The nanobody studied here covers a mixed surface of strands and loops on a ChrR-like cupin domain-containing protein from Agaricomycotina, where aromatic and aliphatic side chains lie among polar ones.

Target: MPKPQTEFQDSAAIPAAYITPADPASTGHTTIRVLSRDPETGDQTAILHHPPGAEWGEAGGVTHVYYEECVILKGRIYDKSLGKWFGPGNFCCRNPGMVHGPYMSDEKEGCEEIAYIRYPPKA

Starting nanobody: QVQLQESGGGLVQAGGSLRLSCKASGIIFSSAEMTWYRQAPGKERELVALITKLGLPYTVDSVKGRFTISRDNVQNTVYLEMNNLKPEDTAVYYCNAQLGLGFLQYWGQGTQVTVSS

Predicted starting complex, target first:
């Protein structure tokens, strides 16, 4: 089943939720707004918001079980393994299992990114 | 306290089979994305297989057709069936549980798989 069709709407109207609701502090209170989602696969497009000074991925970096493409929309993110800040317009493309980060968001602006998440096809 | 306990590793001759298990406690298992990784001596840890919380399995190309991942949400256990084992499959195999799209992760201590020629 593909993602449900939608017309233009303001992404700011989509409710944000903590990405780790049982322990929001574990990700520096990062939130997610899911713009579209395929309920059968879990494929989704989402906006992630990292509050000012958030840090995540400390214990060995971040890995995902999905393909991830992302673009930074606001603020900036520091990649501790690359030793660089990345601001709006920077993008990445990651395969499942790639280790990346750890990260820190800007101390004043935080960071907002749009992520396209696609799960591998059934084996 | 979250715990992931791997079992089922051991020594096997090439062409043999093993079944790894990973029992989870301290998490809502049905909400977790479960993954097997492996690490051979002197190499980086690499993805082997994953199964989403929706039960959708994936294996990497190097083990496709030989390894099968499955999960049992009643027993809070993920399995890796490994068939037609080769010496290059020798590694410590790690179970990984991910919540919140991978922003929260837990690792097991690993189980050794050794495939002799």
């Amino acid at each position: 089943m593909p993602k449900p069709q939608t017309e233009f709407q303001d992404s700011a109207a989509i409710p944000a939720a903590y990405i780790t609701p049982a322990d929001p502090a574990s990700t520096g209170h990062t939130t997610i707004r899911v713009l579209s989602r395929d309920p059968e696969t879990g494929d989704q497009t989402a906006i992630l918001h990292h509050p000012p000074g958030a840090e995540w991925g400390e214990a060995g970096g971040v890995t995902h079980v999905y393909y991830e493409e992302c673009v930074i929309l606001k603020g900036r993110i520091y990649d501790k393994s690359l030793g660089k800040w990345f601001g709006p317009g920077n993008f990445c493309c990651r395969n499942p299992g790639m280790v990346h980060g750890p990260y820190m968001s800007d101390e004043k602006e935080g960071c907002e990114e749009i992520a396209y998440i696609r799960y591998p096809p059934k084996a | 306290q979250v715990q992931l306990q791997e079992s089922g590793g051991g020594l096997v001759q090439a062409g043999g089979s093993l079944r790894l298990s990973c029992k989870a406690s301290g998490i809502i298992f049905s909400s977790a994305e479960m993954t097997w990784y492996r690490q051979a001596p002197g190499k980086e840890r690499e993805l082997v297989a994953l199964i989403t919380k929706l039960g959708l399995p994936y294996t990497v190309d190097s083990v496709k057709g030989r390894f099968t991942i499955s999960r049992d949400n009643v027993q809070n256990t993920v399995y890796l069936e490994m068939n037609n084992l080769k010496p290059e499959d020798t590694a410590v195999y790690y179970c990984n549980a991910q919540l919140g799209l991978g922003f929260l992760q837990y690792w097991g201590q690993g189980t050794q798989v050794t495939v002799s020629s």

All structures are computed, and each mutation's effect is judged from the predicted interface rather than measured. Numbering runs sequentially along each chain, not by an antibody scheme. Every candidate carries nanobody mutations and is compared with the parent, the best design so far.

## Candidate 1

Tyr58Asp, Gln98Glu and Gly100Val alter nanobody residues that respectively pack on target Pro120, hydrogen-bond to Thr63 and graze Ile19 and Thr20. The candidate ranks far worse, with no reliable pose. Added negative charge or a stiffer CDR3 could be responsible.

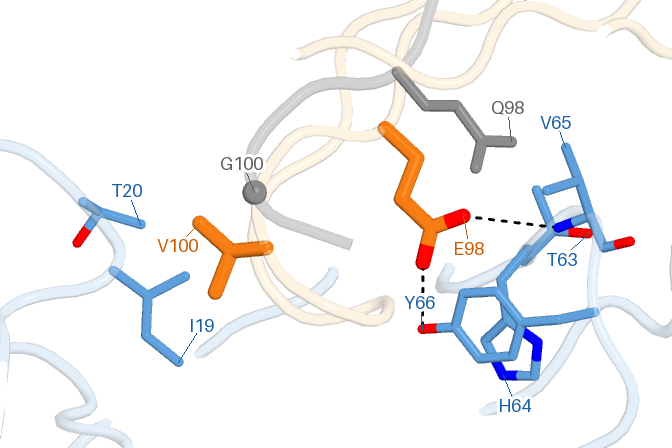
Gln98Glu and Gly100Val near target Ile19, Thr20 and Thr63, with old side chains gray, new ones orange and target residues blue. Here and below, any dashes link polar atoms that lie close in one sampled model; a bond that most other predictions lack is treated as absent in the text.

## Candidate 2

Thr35Val, Leu99Phe and Phe103Ile come next. Thr35 skims target Val65, Leu99 has no steady partner, and Phe103 lies against Ile19, Thr27, Leu48, His50, Trp56 and His64. Predicted binding is much stronger, making this the parent. In a shifted pose, Val35 packs on Val65 and Phe99 on Pro21, while Ile103 keeps Ile19, His50 and Trp56. The new nonpolar packing plausibly outweighs what is lost.

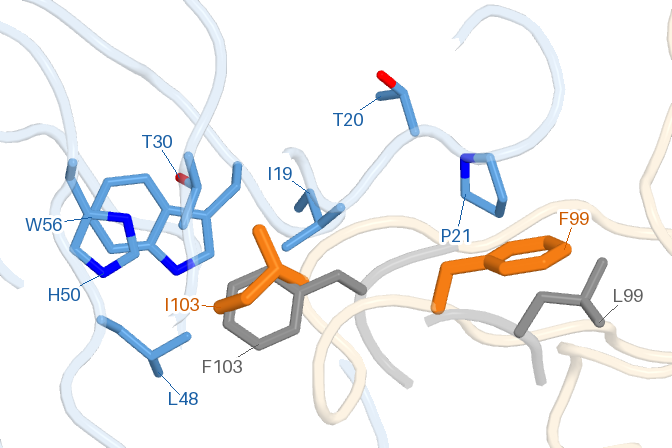
Phe103Ile and Leu99Phe with target Ile19, Pro21, His50 and Trp56.

## Candidate 3

Ile103Tyr restores a ring beside target Ile19, His50 and Trp56, and Gln105Leu replaces an amide resting on Val62. The pair scores above the parent and is kept. Tyr103 also reaches Thr27, and Leu105 stays on Val62. A ring may fill this aromatic site better, and leucine is a natural partner for valine.

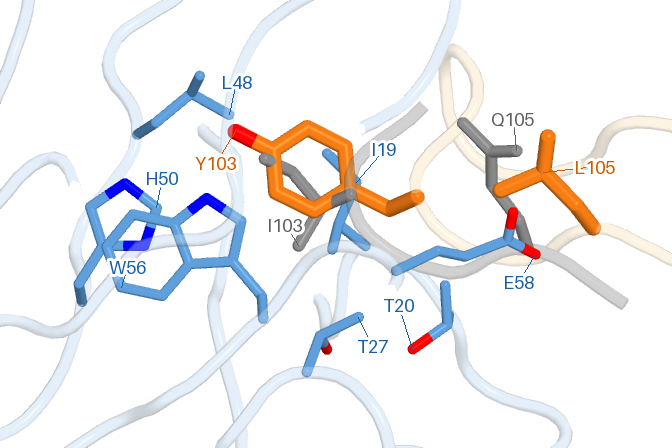
Ile103Tyr and Gln105Leu with target Ile19, Thr27, His50 and Trp56.

## Candidate 4

Tyr58Phe removes a hydroxyl from the ring on target Pro120, while Gly100Asn adds a side chain where glycine brushes Ile19. Together they are predicted to weaken binding greatly. Phe58 adds Pro96 and Asn100 hydrogen-bonds to Ile19's backbone, but nanobody Tyr103 loses Thr27 and Leu104 loses Thr20. Replacing glycine may displace the loop.

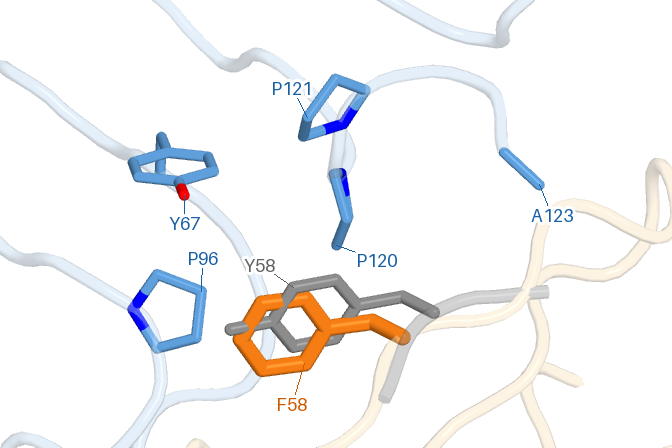
Tyr58Phe beside target Pro96 and Pro120.

## Candidate 5

Tyr58Glu, Gly100Asp and Tyr103Arg put charges at the contacts with target Pro120, Ile19 and the His50–Trp56 site. This ranks far below the parent, and no dependable complex emerges. Shedding water from charged groups against largely nonpolar surfaces is probably too costly.

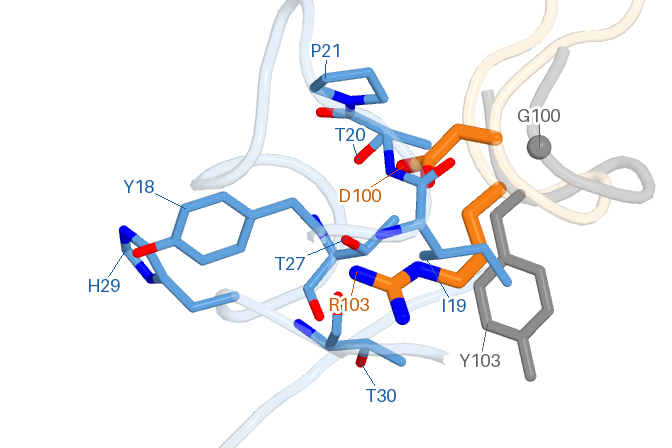
Tyr103Arg and Gly100Asp, laid onto the parent's pose, near target Ile19, Thr20 and Thr27.

## Candidate 6

Leu54Gly and Leu56Tyr change leucines on target Thr41, the former also touching Glu40, and Tyr103Thr shrinks the residue against His50 and Trp56. Predicted binding is much weaker. Tyr56 gains hydrogen bonds to the backbone of Pro120 and Lys122, but Gly54 loses its packing and Thr103 leaves His50 and Thr27. The smaller side chains likely give up too much surface.

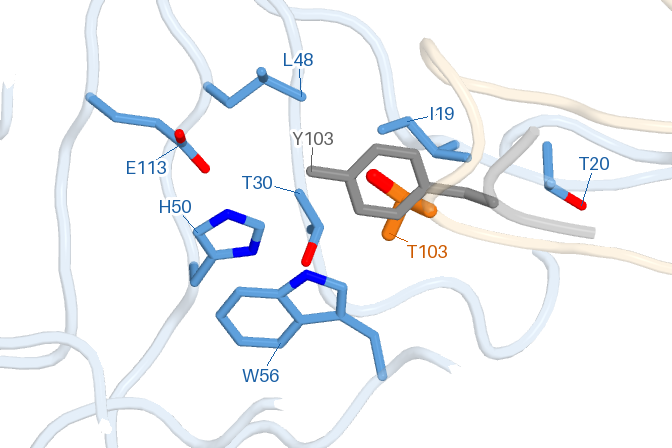
Tyr103Thr among target Ile19, Thr30, His50 and Trp56.

## Candidate 7

Thr52Met, Gln98Arg and Leu105Asn replace residues lying on target Tyr119, Val65 and Val62, respectively. The candidate scores far below the parent, and its placement is uncertain. Crowding at Tyr119 or greater polarity beside the valines might explain this.

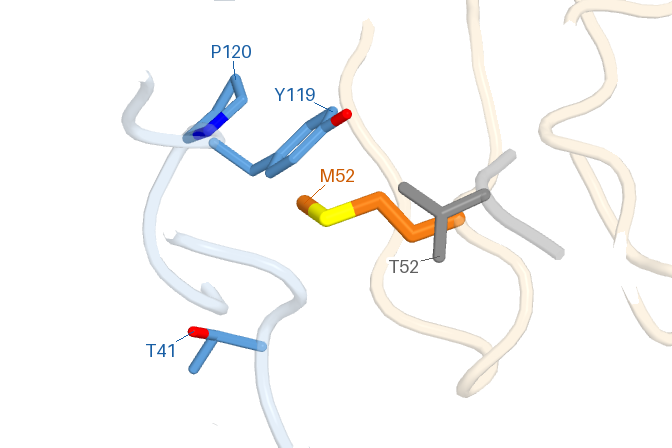
Thr52Met near target Thr41, Tyr119 and Pro120.

## Candidate 8

Leu56Tyr, at target Thr41, joins Tyr58Phe and Tyr103Phe, which strip hydroxyls from the rings on Pro120 and the His50–Trp56 site. The result ranks much worse. Both phenylalanines keep their partners, and Tyr56 adds a hydrogen bond to Glu40's backbone, so the contacts do not explain the drop.

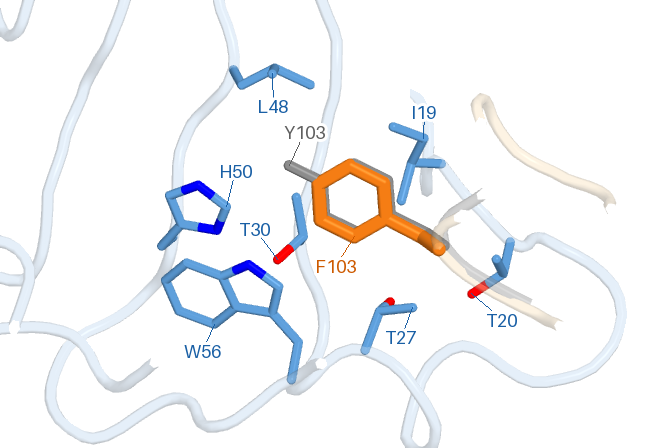
Tyr103Phe with target Ile19, Thr27, His50 and Trp56.

## Candidate 9

Leu50Glu and Tyr103Glu introduce acids where leucine covers target Val65 and Pro120 and tyrosine meets Ile19, His50 and Trp56. They are predicted to weaken binding sharply, leaving no trustworthy pose. Carboxylates are probably poor substitutes on these nonpolar surfaces.

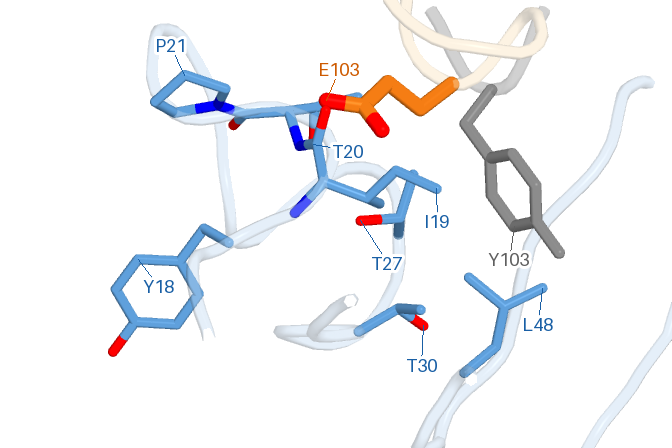
Tyr103Glu, superimposed on the parent's pose, near target Ile19, Thr27 and Leu48.

## Candidate 10

Leu50Phe and Leu54Asp alter contacts with target Val65 and Pro120, and with Glu40 and Thr41. Leu101Pro replaces a residue that packs on Ile19, Gln44, Tyr66 and Ile117 and hydrogen-bonds through its backbone to Tyr66. The ranking is far worse, without a convincing pose. Proline restricts the backbone and lacks an amide hydrogen, while Asp54 may repel Glu40.

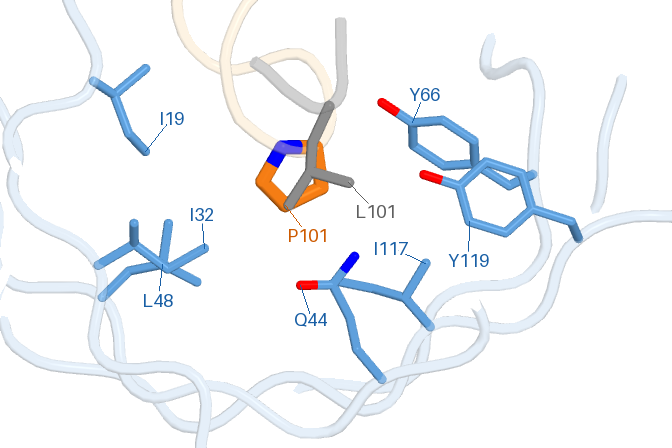
Leu101Pro with target Ile19, Gln44, Tyr66 and Ile117.

## Candidate 11

Tyr103Phe returns at target His50 and Trp56, now with Leu104Val, which shortens the residue on Thr20. Predicted binding is far weaker. Phe103 trades Thr27 for Thr30 and Leu48, Val104 keeps Thr20, and nanobody Leu47 leaves Val65. These modest changes explain little, though Tyr103Phe's second poor showing suggests that the hydroxyl matters.

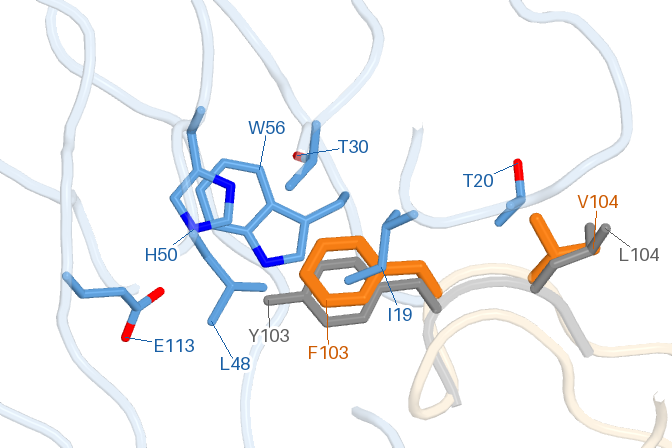
Tyr103Phe and Leu104Val near target Thr20, Leu48, His50 and Trp56.

## Candidate 12

Glu33Asp and Thr52Ser trim two residues on target Tyr119, while Leu101Phe enlarges the one against Ile19, Gln44, Tyr66 and Ile117. This combination is predicted to strengthen binding and becomes the parent. Asp33 hydrogen-bonds to both Tyr66 and Tyr119, and Ser52 stays on Tyr119. Phe101 gains Tyr119, giving up Ile19 and the backbone bond to Tyr66. The shorter acid and the ring seem to complement this tyrosine pair, though their contributions cannot be separated.

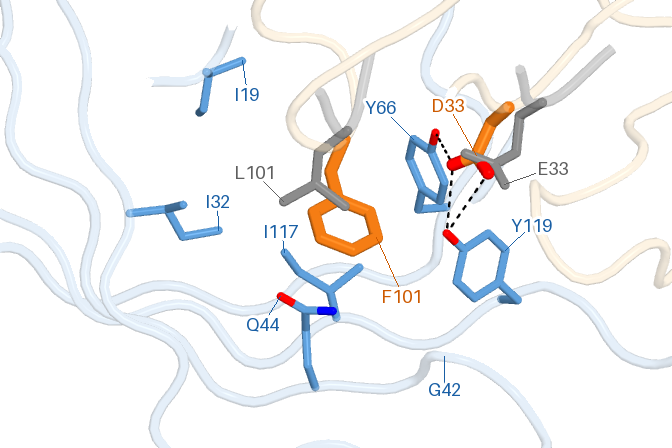
Leu101Phe and Glu33Asp with target Gln44, Tyr66, Ile117 and Tyr119.

## Candidate 13

Val35Tyr adds bulk at target Val65, and Pro57Leu changes a residue paired backbone to backbone with Ala123. Tyr103Ile removes a ring that now packs on Leu48, His50 and Trp56 and hydrogen-bonds to Glu113. The candidate ranks far worse. Tyr35 stays on Val65, but Leu57 hardly reaches Ala123, Ile103 cannot bond to Glu113, and nanobody Asp33 loses Tyr66. The missing hydrogen bonds are a likely cost.

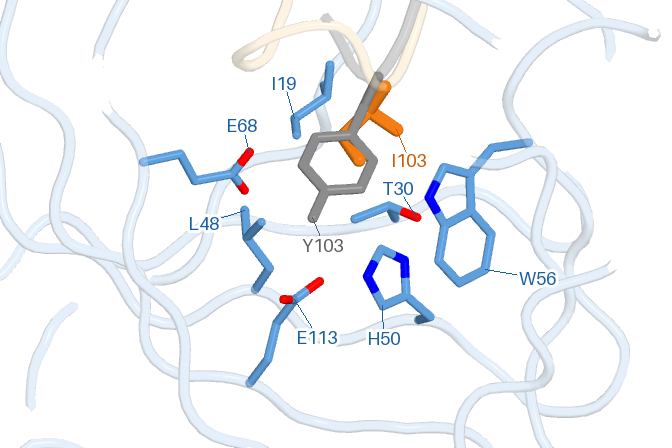
Tyr103Ile with target Ile19, His50, Trp56 and Glu113.

## Candidate 14

Gln98Val changes a residue only loosely touching target Val65 and Tyr66, and Leu105Lys replaces the leucine on Val62. It scores well below the parent, a large drop. Val98 packs on Tyr66, while Lys105 leaves Val62 and hydrogen-bonds to Thr63's backbone. That bond may not repay the lost nonpolar contact.

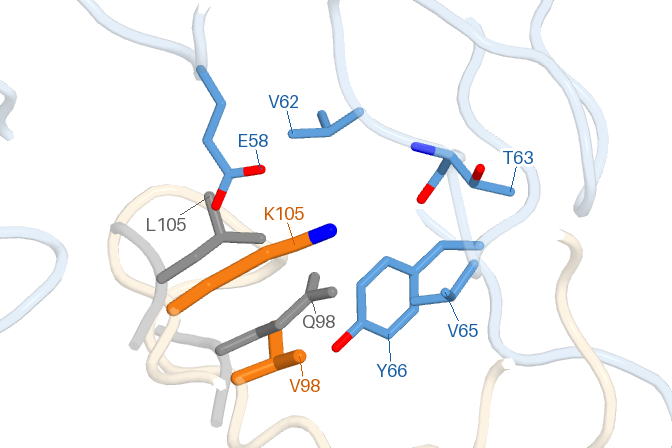
Leu105Lys and Gln98Val near target Val62, Thr63 and Tyr66.

## Candidate 15

Ser52Asn and Leu56Ile alter contacts with target Tyr119 and Thr41, and Phe101Trp enlarges the ring among Gln44, Tyr66, Ile117 and Tyr119. Predicted binding is weaker. Trp101 adds a hydrogen bond to Gln44 and Asn52 keeps Tyr119, but Ile56 swaps Thr41 for Lys122 and nanobody Leu50 loses Val65. A disturbed CDR2 may outweigh the new bond.

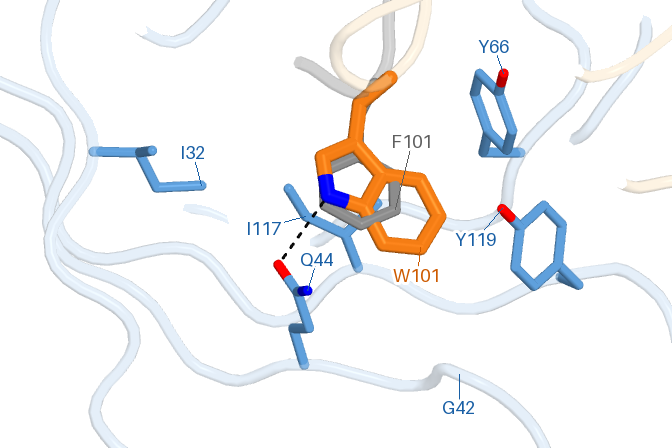
Phe101Trp among target Gln44, Tyr66, Ile117 and Tyr119.

## Candidate 16

Val35Leu and Leu50Met lengthen residues on target Val65, the latter also touching Pro120, while Ser52Arg adds a long, charged side chain at Tyr119. This ranks much worse. Leu35 keeps Val65 and Arg52 bonds to Thr41's backbone, but Met50 loses Pro120 and nanobody Asp33 loses its bonds to both tyrosines. The added bulk may push this region out of register.

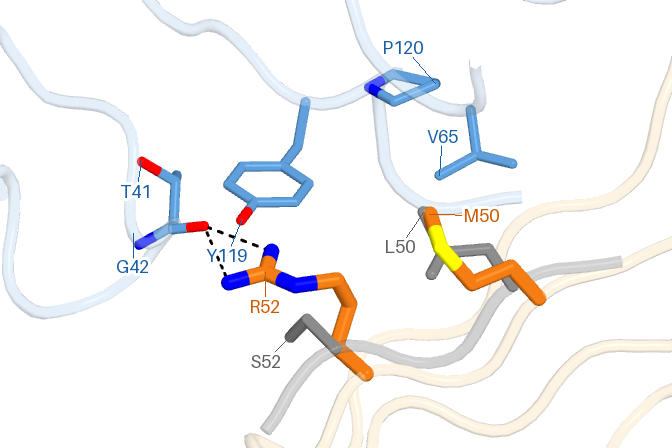
Leu50Met and Ser52Arg with target Thr41, Val65, Tyr119 and Pro120.

## What the target wants

The best design is candidate 12, which ranks far above the start and has a confidently predicted interface. It carries Glu33Asp, Thr35Val, Thr52Ser, Leu99Phe, Leu101Phe, Phe103Tyr and Gln105Leu.

Final nanobody: QVQLQESGGGLVQAGGSLRLSCKASGIIFSSADMVWYRQAPGKERELVALISKLGLPYTVDSVKGRFTISRDNVQNTVYLEMNNLKPEDTAVYYCNAQFGFGYLLYWGQGTQVTVSS

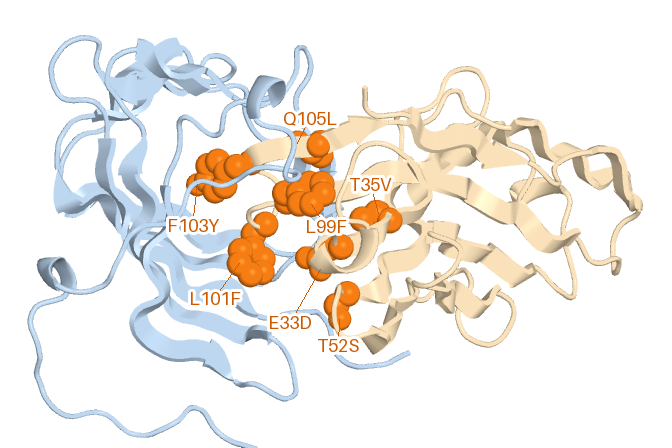
The final complex, with the target pale blue, the nanobody pale orange and side chains that differ from the start as orange spheres.

Because mutations arrived in groups, these preferences are inferences. In CDR3, the predictions favor aromatic rings: Phe99 on target Pro21, Phe101 against target Tyr66, Ile117 and Tyr119, and Tyr103 against target His50 and Trp56, with its hydroxyl available to Glu113. They favor a short acid at nanobody position 33 to bridge the target's two tyrosines, and a small neighbor at 52. The target's Val65 and Val62 suit aliphatic partners, supplied by nanobody Val35, Leu50 and Leu105.

The predictions also favor keeping nanobody Gly100, Tyr58 on target Pro120, and Pro57 paired with target Ala123. They argue against charges on the nonpolar patches, extra bulk at nanobody positions 35, 50 and 52, and new hydrogen bonds gained at the expense of existing packing.